Biochemist: The target is bacterial steroid delta-isomerase: MDNTHKIATVHKYVEAFANSDIQLIREIYAEDAVVEDPVGSEPHVGIDAVVRFYEGAFATGARLALTGDVRCAGNAAAFPFKVIMEGIDISPIDVFEFNDAGKVVKMKAYWGG

The starting antibody Fv, numbered sequentially along each chain, is: VH: EVQLQESGPSLVKPSQTLSLTCSVTGDVSRVNDLSWIRKFPGNKLEYMGYITNADRTGYHPSLKSRISITRDTSKNQHYLQLSSVTTEDTATYYCANGSLSYWGEGTLVTVSA VL: DIVLTQSPATLSVTPGDSVSLSCRASQSVDLALHWYQQKSHESPRLLIKYASTLESGIPSRFSGSGSGTDFTLSINSVETEDFGMYFCQQSLEVLPTFGGGTKLEIK

In silico complex, binder last:
Amino acid sequence: MDNTHKIATVHKYVEAFANSDIQLIREIYAEDAVVEDPVGSEPHVGIDAVVRFYEGAFATGARLALTGDVRCAGNAAAFPFKVIMEGIDISPIDVFEFNDAGKVVKMKAYWGG
Amino acid sequence: EVQLQESGPSLVKPSQTLSLTCSVTGDVSRVNDLSWIRKFPGNKLEYMGYITNADRTGYHPSLKSRISITRDTSKNQHYLQLSSVTTEDTATYYCANGSLSYWGEGTLVTVSA
Amino acid sequence: DIVLTQSPATLSVTPGDSVSLSCRASQSVDLALHWYQQKSHESPRLLIKYASTLESGIPSRFSGSGSGTDFTLSINSVETEDFGMYFCQQSLEVLPTFGGGTKLEIK
Repeated sequence: MDNTHKIATVHKYVEAFANSDIQLIREIYAEDAVVEDPVGSEPHVGIDAVVRFYEGAFATGARLALTGDVRCAGNAAAFPFKVIMEGIDISPIDVFEFNDAGKVVKMKAYWGG
Repeated sequence: EVQLQESGPSLVKPSQTLSLTCSVTGDVSRVNDLSWIRKFPGNKLEYMGYITNADRTGYHPSLKSRISITRDTSKNQHYLQLSSVTTEDTATYYCANGSLSYWGEGTLVTVSA
Repeated sequence: DIVLTQSPATLSVTPGDSVSLSCRASQSVDLALHWYQQKSHESPRLLIKYASTLESGIPSRFSGSGSGTDFTLSINSVETEDFGMYFCQQSLEVLPTFGGGTKLEIK
């Protein structure tokens, strides 16, 4: 898996929030994806649960702004960002783990703790 | 595959309300949030405001008392209304998606007696 | 609001020259800085997102660099279709702002 695809996937994720575009979420995630956001919370298991999670996030109007470079290693990419929304001051790091088809199979969001 | 097109009058008298329509065609599912931007004579760009797929709006502070952004999802149309216009509102008006990656062609509106 | 200051206001060059355009932010925008081209009678076109990432379909002679407050758009070997206005835009705030633009014109 080359780093160009991983970086493009992170940008697609940011774009999904900028446009409230749930189809991009379906393009990013594998059918069996697991999203843990934040780490330590009940995970969202499978694409249907993942989609419901992001539909809720999009309804808040939140947008994302990358604050540093996407860092790639192995089958993973980690990226720092800020949540752009009134009254919110959250600067997470998310980690995407990719399967061989180039889909995100696991996502962990580091914030809150 | 997404096209945005602004329409409305090209000439508006001072004190009237400027009303513009943004029509979305092609892959309309890719444009869920919409922004309005204007370019003044002299090439200054101003972000006017947005509407989300949850009908949340945000407006430039200098326009809040005069601006309304609405939408009609059954027609794939978004609307800009700017009341009490003056000659200082003469500009080319654009609609764009939330990430500002797709822009309409723009429409020049002149405010003149 | 975050003010973006672009310089120079006008840059006159001959096709084939290599140029750099500056955008300076009044406070850090981290990597949330984007570049647009606008030719006469056209709408803005996204060139560079997040300081350095080339938008799909944009020629590789365009590149971006910088972070925080100081950003540069570079064009290697300017072509005749490159003349026009260039704007920077920040997305760190709920409402974005634009720079005042740089006009790239033929000498």

Structural biologist: All structures and outcomes here are computed predictions, with no laboratory measurement behind them.

Biochemist: What does light-chain T53S do?

Structural biologist: It is predicted to be tolerated. In CDR-L2, Thr53 rests against the target's His11, which serine only grazes. That packing seems to matter little, and threonine stays.

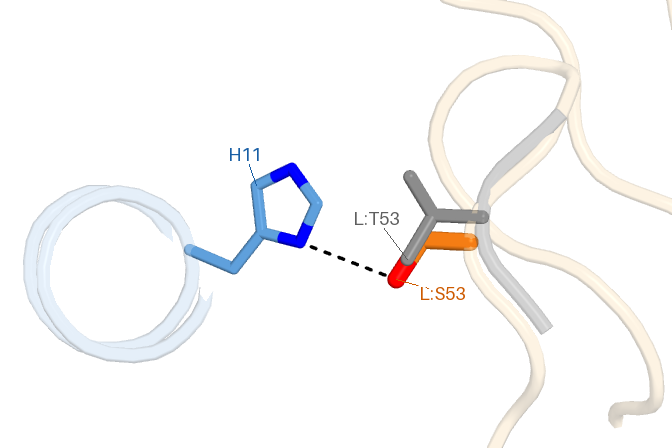
Light-chain T53S beside His11, with the old side chain gray, the new one orange and the target blue. The close-ups each come from a single predicted structure, whose polar contacts are dashed; the description keeps to bonds found in a majority of the models.

Biochemist: And light-chain L31S, in CDR-L1?

Structural biologist: Predicted binding is weaker. Leu31 covers the target's Thr67 and Gly68, whereas serine just brushes Leu66 and Gly68. Despite new packing elsewhere, light-chain Tyr50 loses its backbone hydrogen bond to target Leu64 and its contact with Ala65. Leucine's bulk probably helps seat this region.

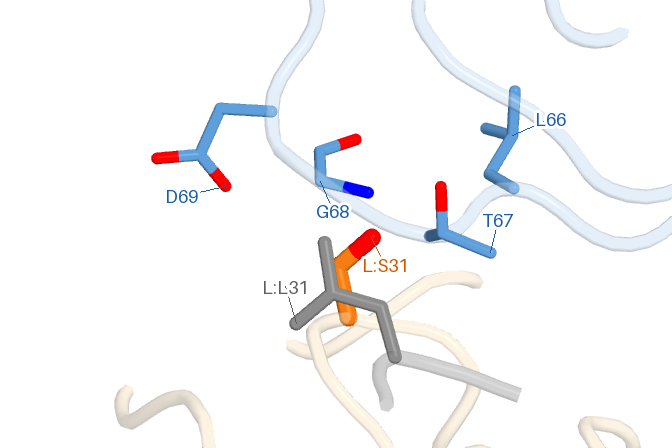
Light-chain L31S near target residues Leu66 to Asp69.

Biochemist: What about heavy-chain R56L, in CDR-H2?

Structural biologist: It ranks higher and becomes the best design so far. Arginine hydrogen-bonds to the target's Ala59 backbone and lies against Thr60; leucine retains only the Thr60 contact. A compact nonpolar group may suit this uncharged patch better than a flexible, charged one.

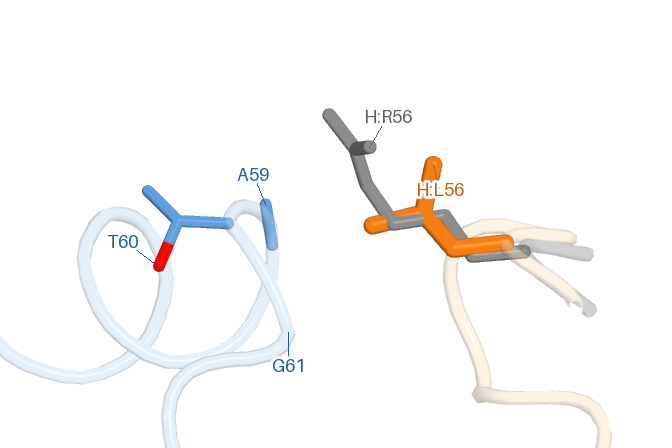
Heavy-chain R56L with target Ala59, Thr60 and Gly61.

Biochemist: With Leu56 in place, how does heavy-chain G98M fare?

Structural biologist: It ranks about level, so glycine stays. Methionine preserves this CDR-H3 position's backbone hydrogen bond to target Asn19 and adds packing against Arg63, while heavy-chain Asp33 stops packing against Asn19. The gain and loss may cancel.

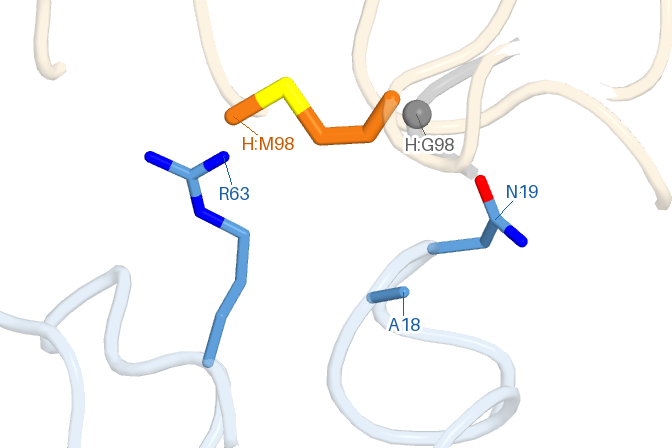
Heavy-chain G98M with target Ala18, Asn19 and Arg63.

Biochemist: What happens with light-chain V94M, in CDR-L3?

Structural biologist: Predicted binding is essentially unchanged. Valine touches the target's Met85, and methionine touches Ile84 instead. This looks like an even exchange of hydrophobic contacts, and valine remains.

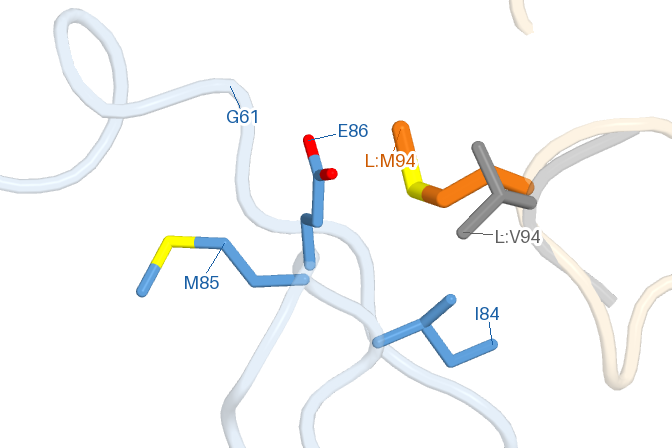
Light-chain V94M near target Ile84 and Met85.

Biochemist: And heavy-chain S99I, in CDR-H3?

Structural biologist: That is predicted to be severely damaging. Ser99 hydrogen-bonds to target Glu15 and Asn19, using its backbone too for Asn19. Isoleucine loses all this and presses against Glu15 and Ala18, although heavy-chain Asn53 gains a bond to the target's Ser20 backbone. A branched, nonpolar group probably crowds this polar spot.

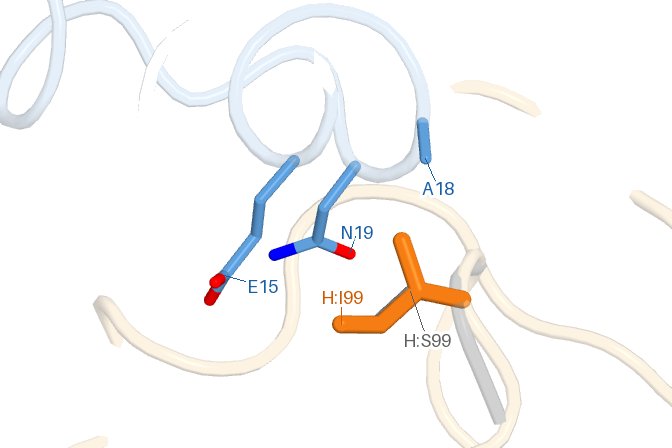
Heavy-chain S99I against target Glu15, Ala18 and Asn19.

Biochemist: How about heavy-chain N32I, in CDR-H1?

Structural biologist: The substitution is predicted to be tolerated, but is not kept. Asparagine's hydrogen bonds to the backbone of target Asn19 and Ser20 give way to packing against Ser20 and Asp21, and heavy-chain Arg30 loses its salt bridge to target Glu27. The contacts don't explain why this costs so little.

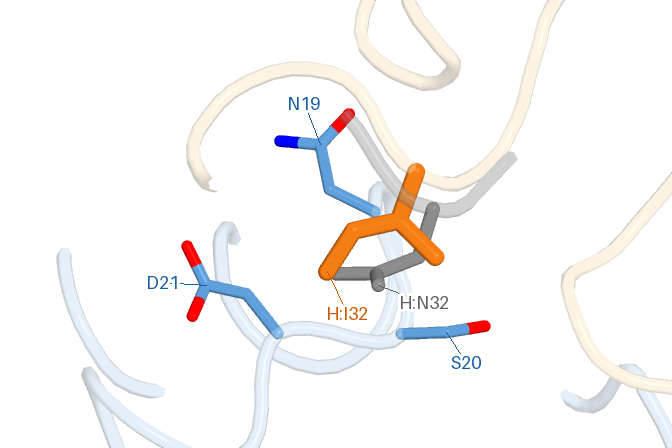
Heavy-chain N32I beside target Asn19, Ser20 and Asp21.

Biochemist: What does light-chain L92Y do in CDR-L3?

Structural biologist: It makes no clear difference to the ranking. Leucine lightly touches target Ala65, Lys82 and Ile84. Tyrosine lies against Lys82 and hydrogen-bonds to it through its own backbone. Added contact at this edge apparently brings little, so leucine stays.

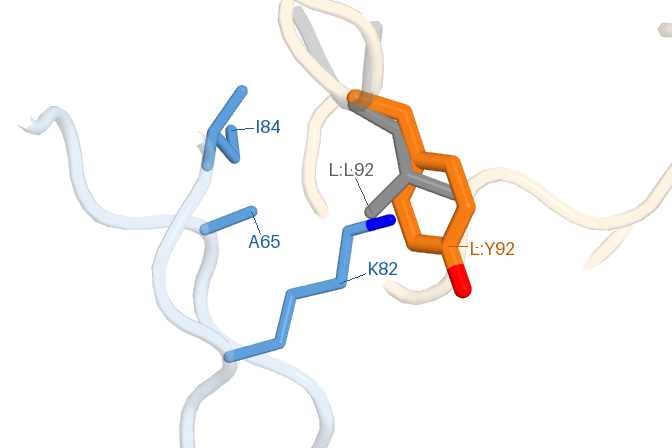
Light-chain L92Y with target Ala65, Lys82 and Ile84.

Biochemist: And heavy-chain D33N, in CDR-H1?

Structural biologist: This variant is expected to be a stronger binder, and is carried forward with Leu56. Like aspartate, asparagine contacts target Asn19 and hydrogen-bonds to Ser20, but it also bonds to the Ala18 backbone. Its amide can donate to a carbonyl, which a carboxylate cannot, plausibly explaining the gain. Light-chain Ser91 also acquires a backbone hydrogen bond to target Arg63.

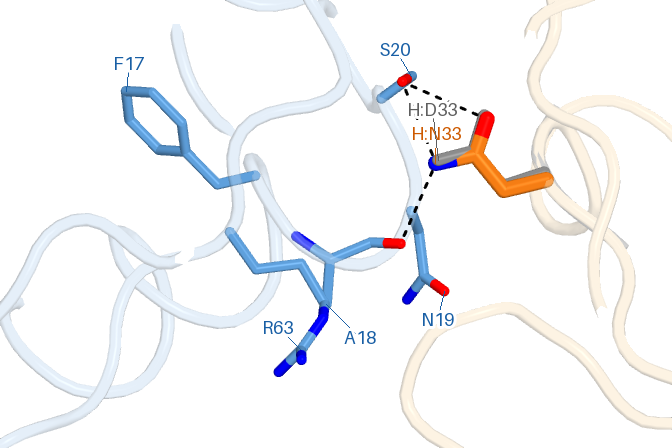
Heavy-chain D33N near target Ala18, Asn19, Ser20 and Arg63.

Biochemist: What comes of heavy-chain S99G?

Structural biologist: It is predicted to be tolerated, though serine is retained. The side-chain bonds to target Glu15 and Asn19 vanish, but the backbone bond to Asn19 survives, and heavy-chain Asn97 now engages Asn19 too. So isoleucine's problem was probably its bulk and the lost backbone bond, more than the missing hydroxyl.

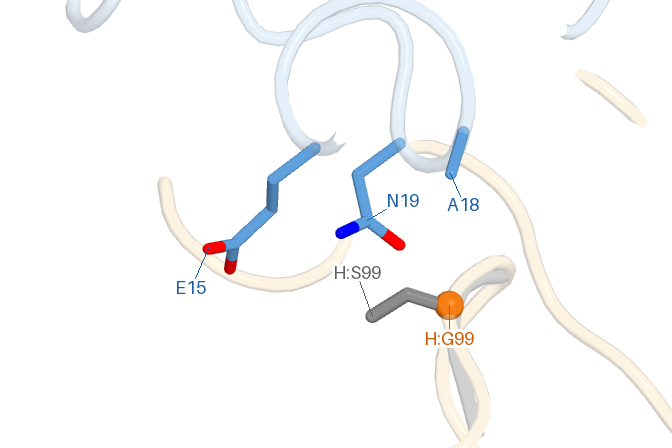
Heavy-chain S99G beside target Glu15, Ala18 and Asn19.

Biochemist: What about heavy-chain L56G?

Structural biologist: Predicted binding is much weaker. Leucine sits against target Thr60, while glycine makes no lasting contact. Hydrogen bonds from heavy-chain Ser99 to target Glu15 and from light-chain Ser91 to target Arg63 also disappear. Both arginine and leucine reach Thr60, suggesting that this packing steadies the wider interface.

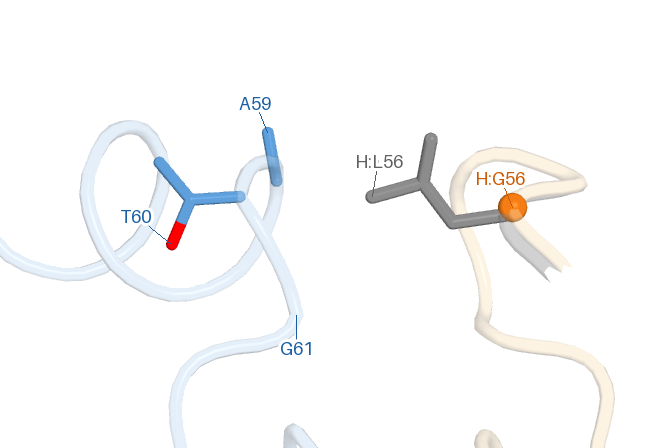
Heavy-chain L56G near target Ala59, Thr60 and Gly61.

Biochemist: How does light-chain K49Y, in the framework, fare?

Structural biologist: It ranks far lower. Lys49 lies against the target's His11, but with tyrosine the complex cannot be placed reliably, so its new contacts are unknown. A rigid ring may not fit where flexible lysine does.

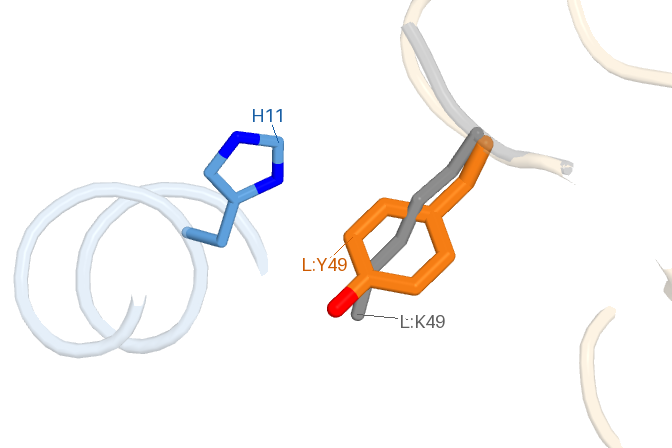
Light-chain K49Y beside target His11, with the variant laid onto the earlier design's pose.

Biochemist: And light-chain V94L?

Structural biologist: It is predicted to diminish binding sharply. Val94 here touches target Met85 and hydrogen-bonds through its backbone to Arg63; leucine yields no trustworthy binding arrangement. Since methionine was tolerated in an earlier design, leucine's branching may matter more than its size, but the contacts cannot settle that.

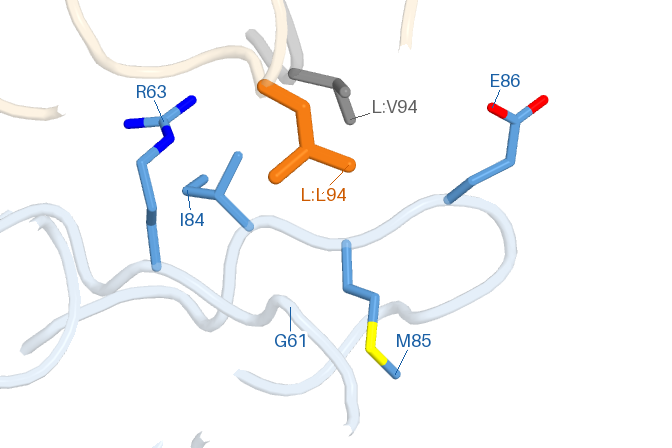
Light-chain V94L near target Arg63 and Met85, with the variant overlaid on the earlier design's pose.

Biochemist: What does heavy-chain G98R do?

Structural biologist: It is predicted to boost binding, and joins Leu56 and Asn33 in the best design so far. Arginine keeps the backbone bond to target Asn19, packs against Arg63 despite their like charges, and hydrogen-bonds to the Gly61 backbone. Methionine also reached Arg63 without benefit, so the polar tip may be what helps. Heavy-chain Arg30, Asn97 and Ser101 also gain contacts, with target Leu24, Asn19 and Glu15 respectively.

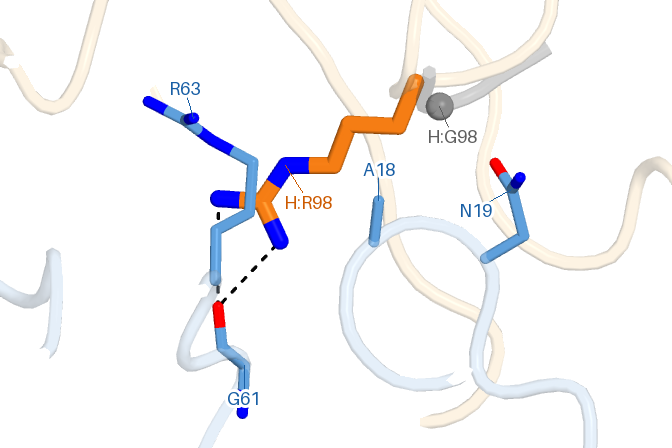
Heavy-chain G98R with target Asn19, Gly61 and Arg63.

Biochemist: What about heavy-chain A54Y, in CDR-H2?

Structural biologist: It ranks much the same, and alanine stays. Alanine skims target Ala59, while tyrosine covers Phe58 and Ala59 and hydrogen-bonds to the Glu55 backbone. There is evidently room for a ring, but these contacts don't explain the lack of benefit.

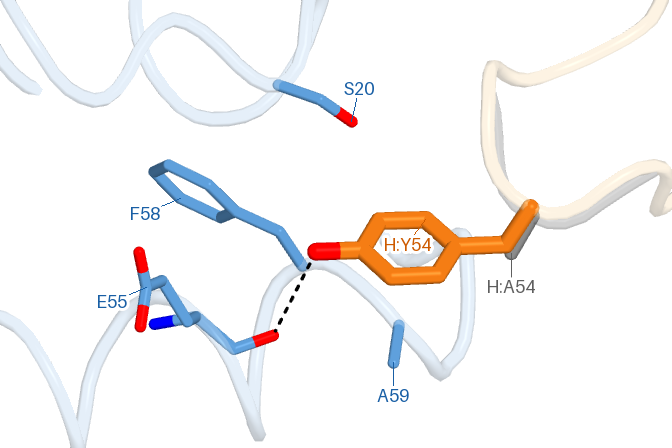
Heavy-chain A54Y with target Glu55, Phe58 and Ala59.

Biochemist: And light-chain A32L, in CDR-L1?

Structural biologist: Expect a weaker binder. Alanine just reaches target Ala65 and Leu66. Leucine packs against Ala65, and light-chain Leu92 meets target Lys82, but light-chain Asp30 and Tyr50 lose contact with target Thr67 and Val14 respectively. Heavy-chain Ser99 also loses its backbone bond to target Asn19. The larger side chain probably wedges the surfaces apart.

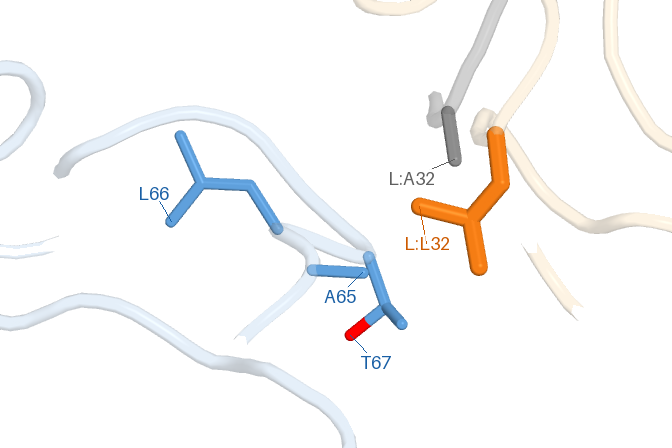
Light-chain A32L against target Ala65, Leu66 and Thr67.

Biochemist: Which design is best overall?

Structural biologist: The one with heavy-chain D33N+R56L+G98R, which ranks far higher than the start and has a confidently predicted interface: VH: EVQLQESGPSLVKPSQTLSLTCSVTGDVSRVNNLSWIRKFPGNKLEYMGYITNADLTGYHPSLKSRISITRDTSKNQHYLQLSSVTTEDTATYYCANRSLSYWGEGTLVTVSA VL: DIVLTQSPATLSVTPGDSVSLSCRASQSVDLALHWYQQKSHESPRLLIKYASTLESGIPSRFSGSGSGTDFTLSINSVETEDFGMYFCQQSLEVLPTFGGGTKLEIK

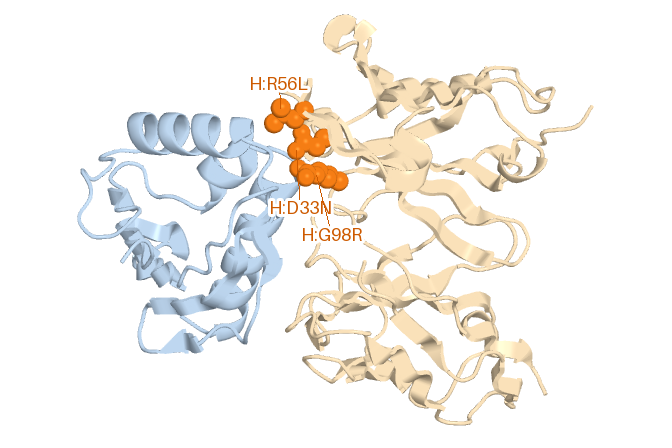
The final complex, with the target pale blue, the binder pale orange and side chains that differ from the start as orange spheres.

Biochemist: What does this target want from a binder?

Structural biologist: The predictions favor hydrogen bonding around the target's Glu15, Ala18, Asn19 and Ser20, with an amide at heavy-chain 33 and a small residue at heavy-chain 99 that preserves the backbone bond. They favor leucine at heavy-chain 56 against target Thr60, and arginine at heavy-chain 98 reaching the target's Gly61 backbone.

On the light-chain side, the modelled interface rests on Leu31 over target Thr67 and Gly68, Tyr50 along target Leu64 to Leu66, Lys49 against target His11, and CDR-L3 backbone bonds to target Arg63.

The predictions disfavor shrinking heavy-chain 56 to glycine or light-chain 31 to serine, and introducing heavy-chain Ile99 or light-chain Leu32, Tyr49 or Leu94. Extra contact alone, as from tyrosine at heavy-chain 54 or light-chain 92, brings no predicted gain.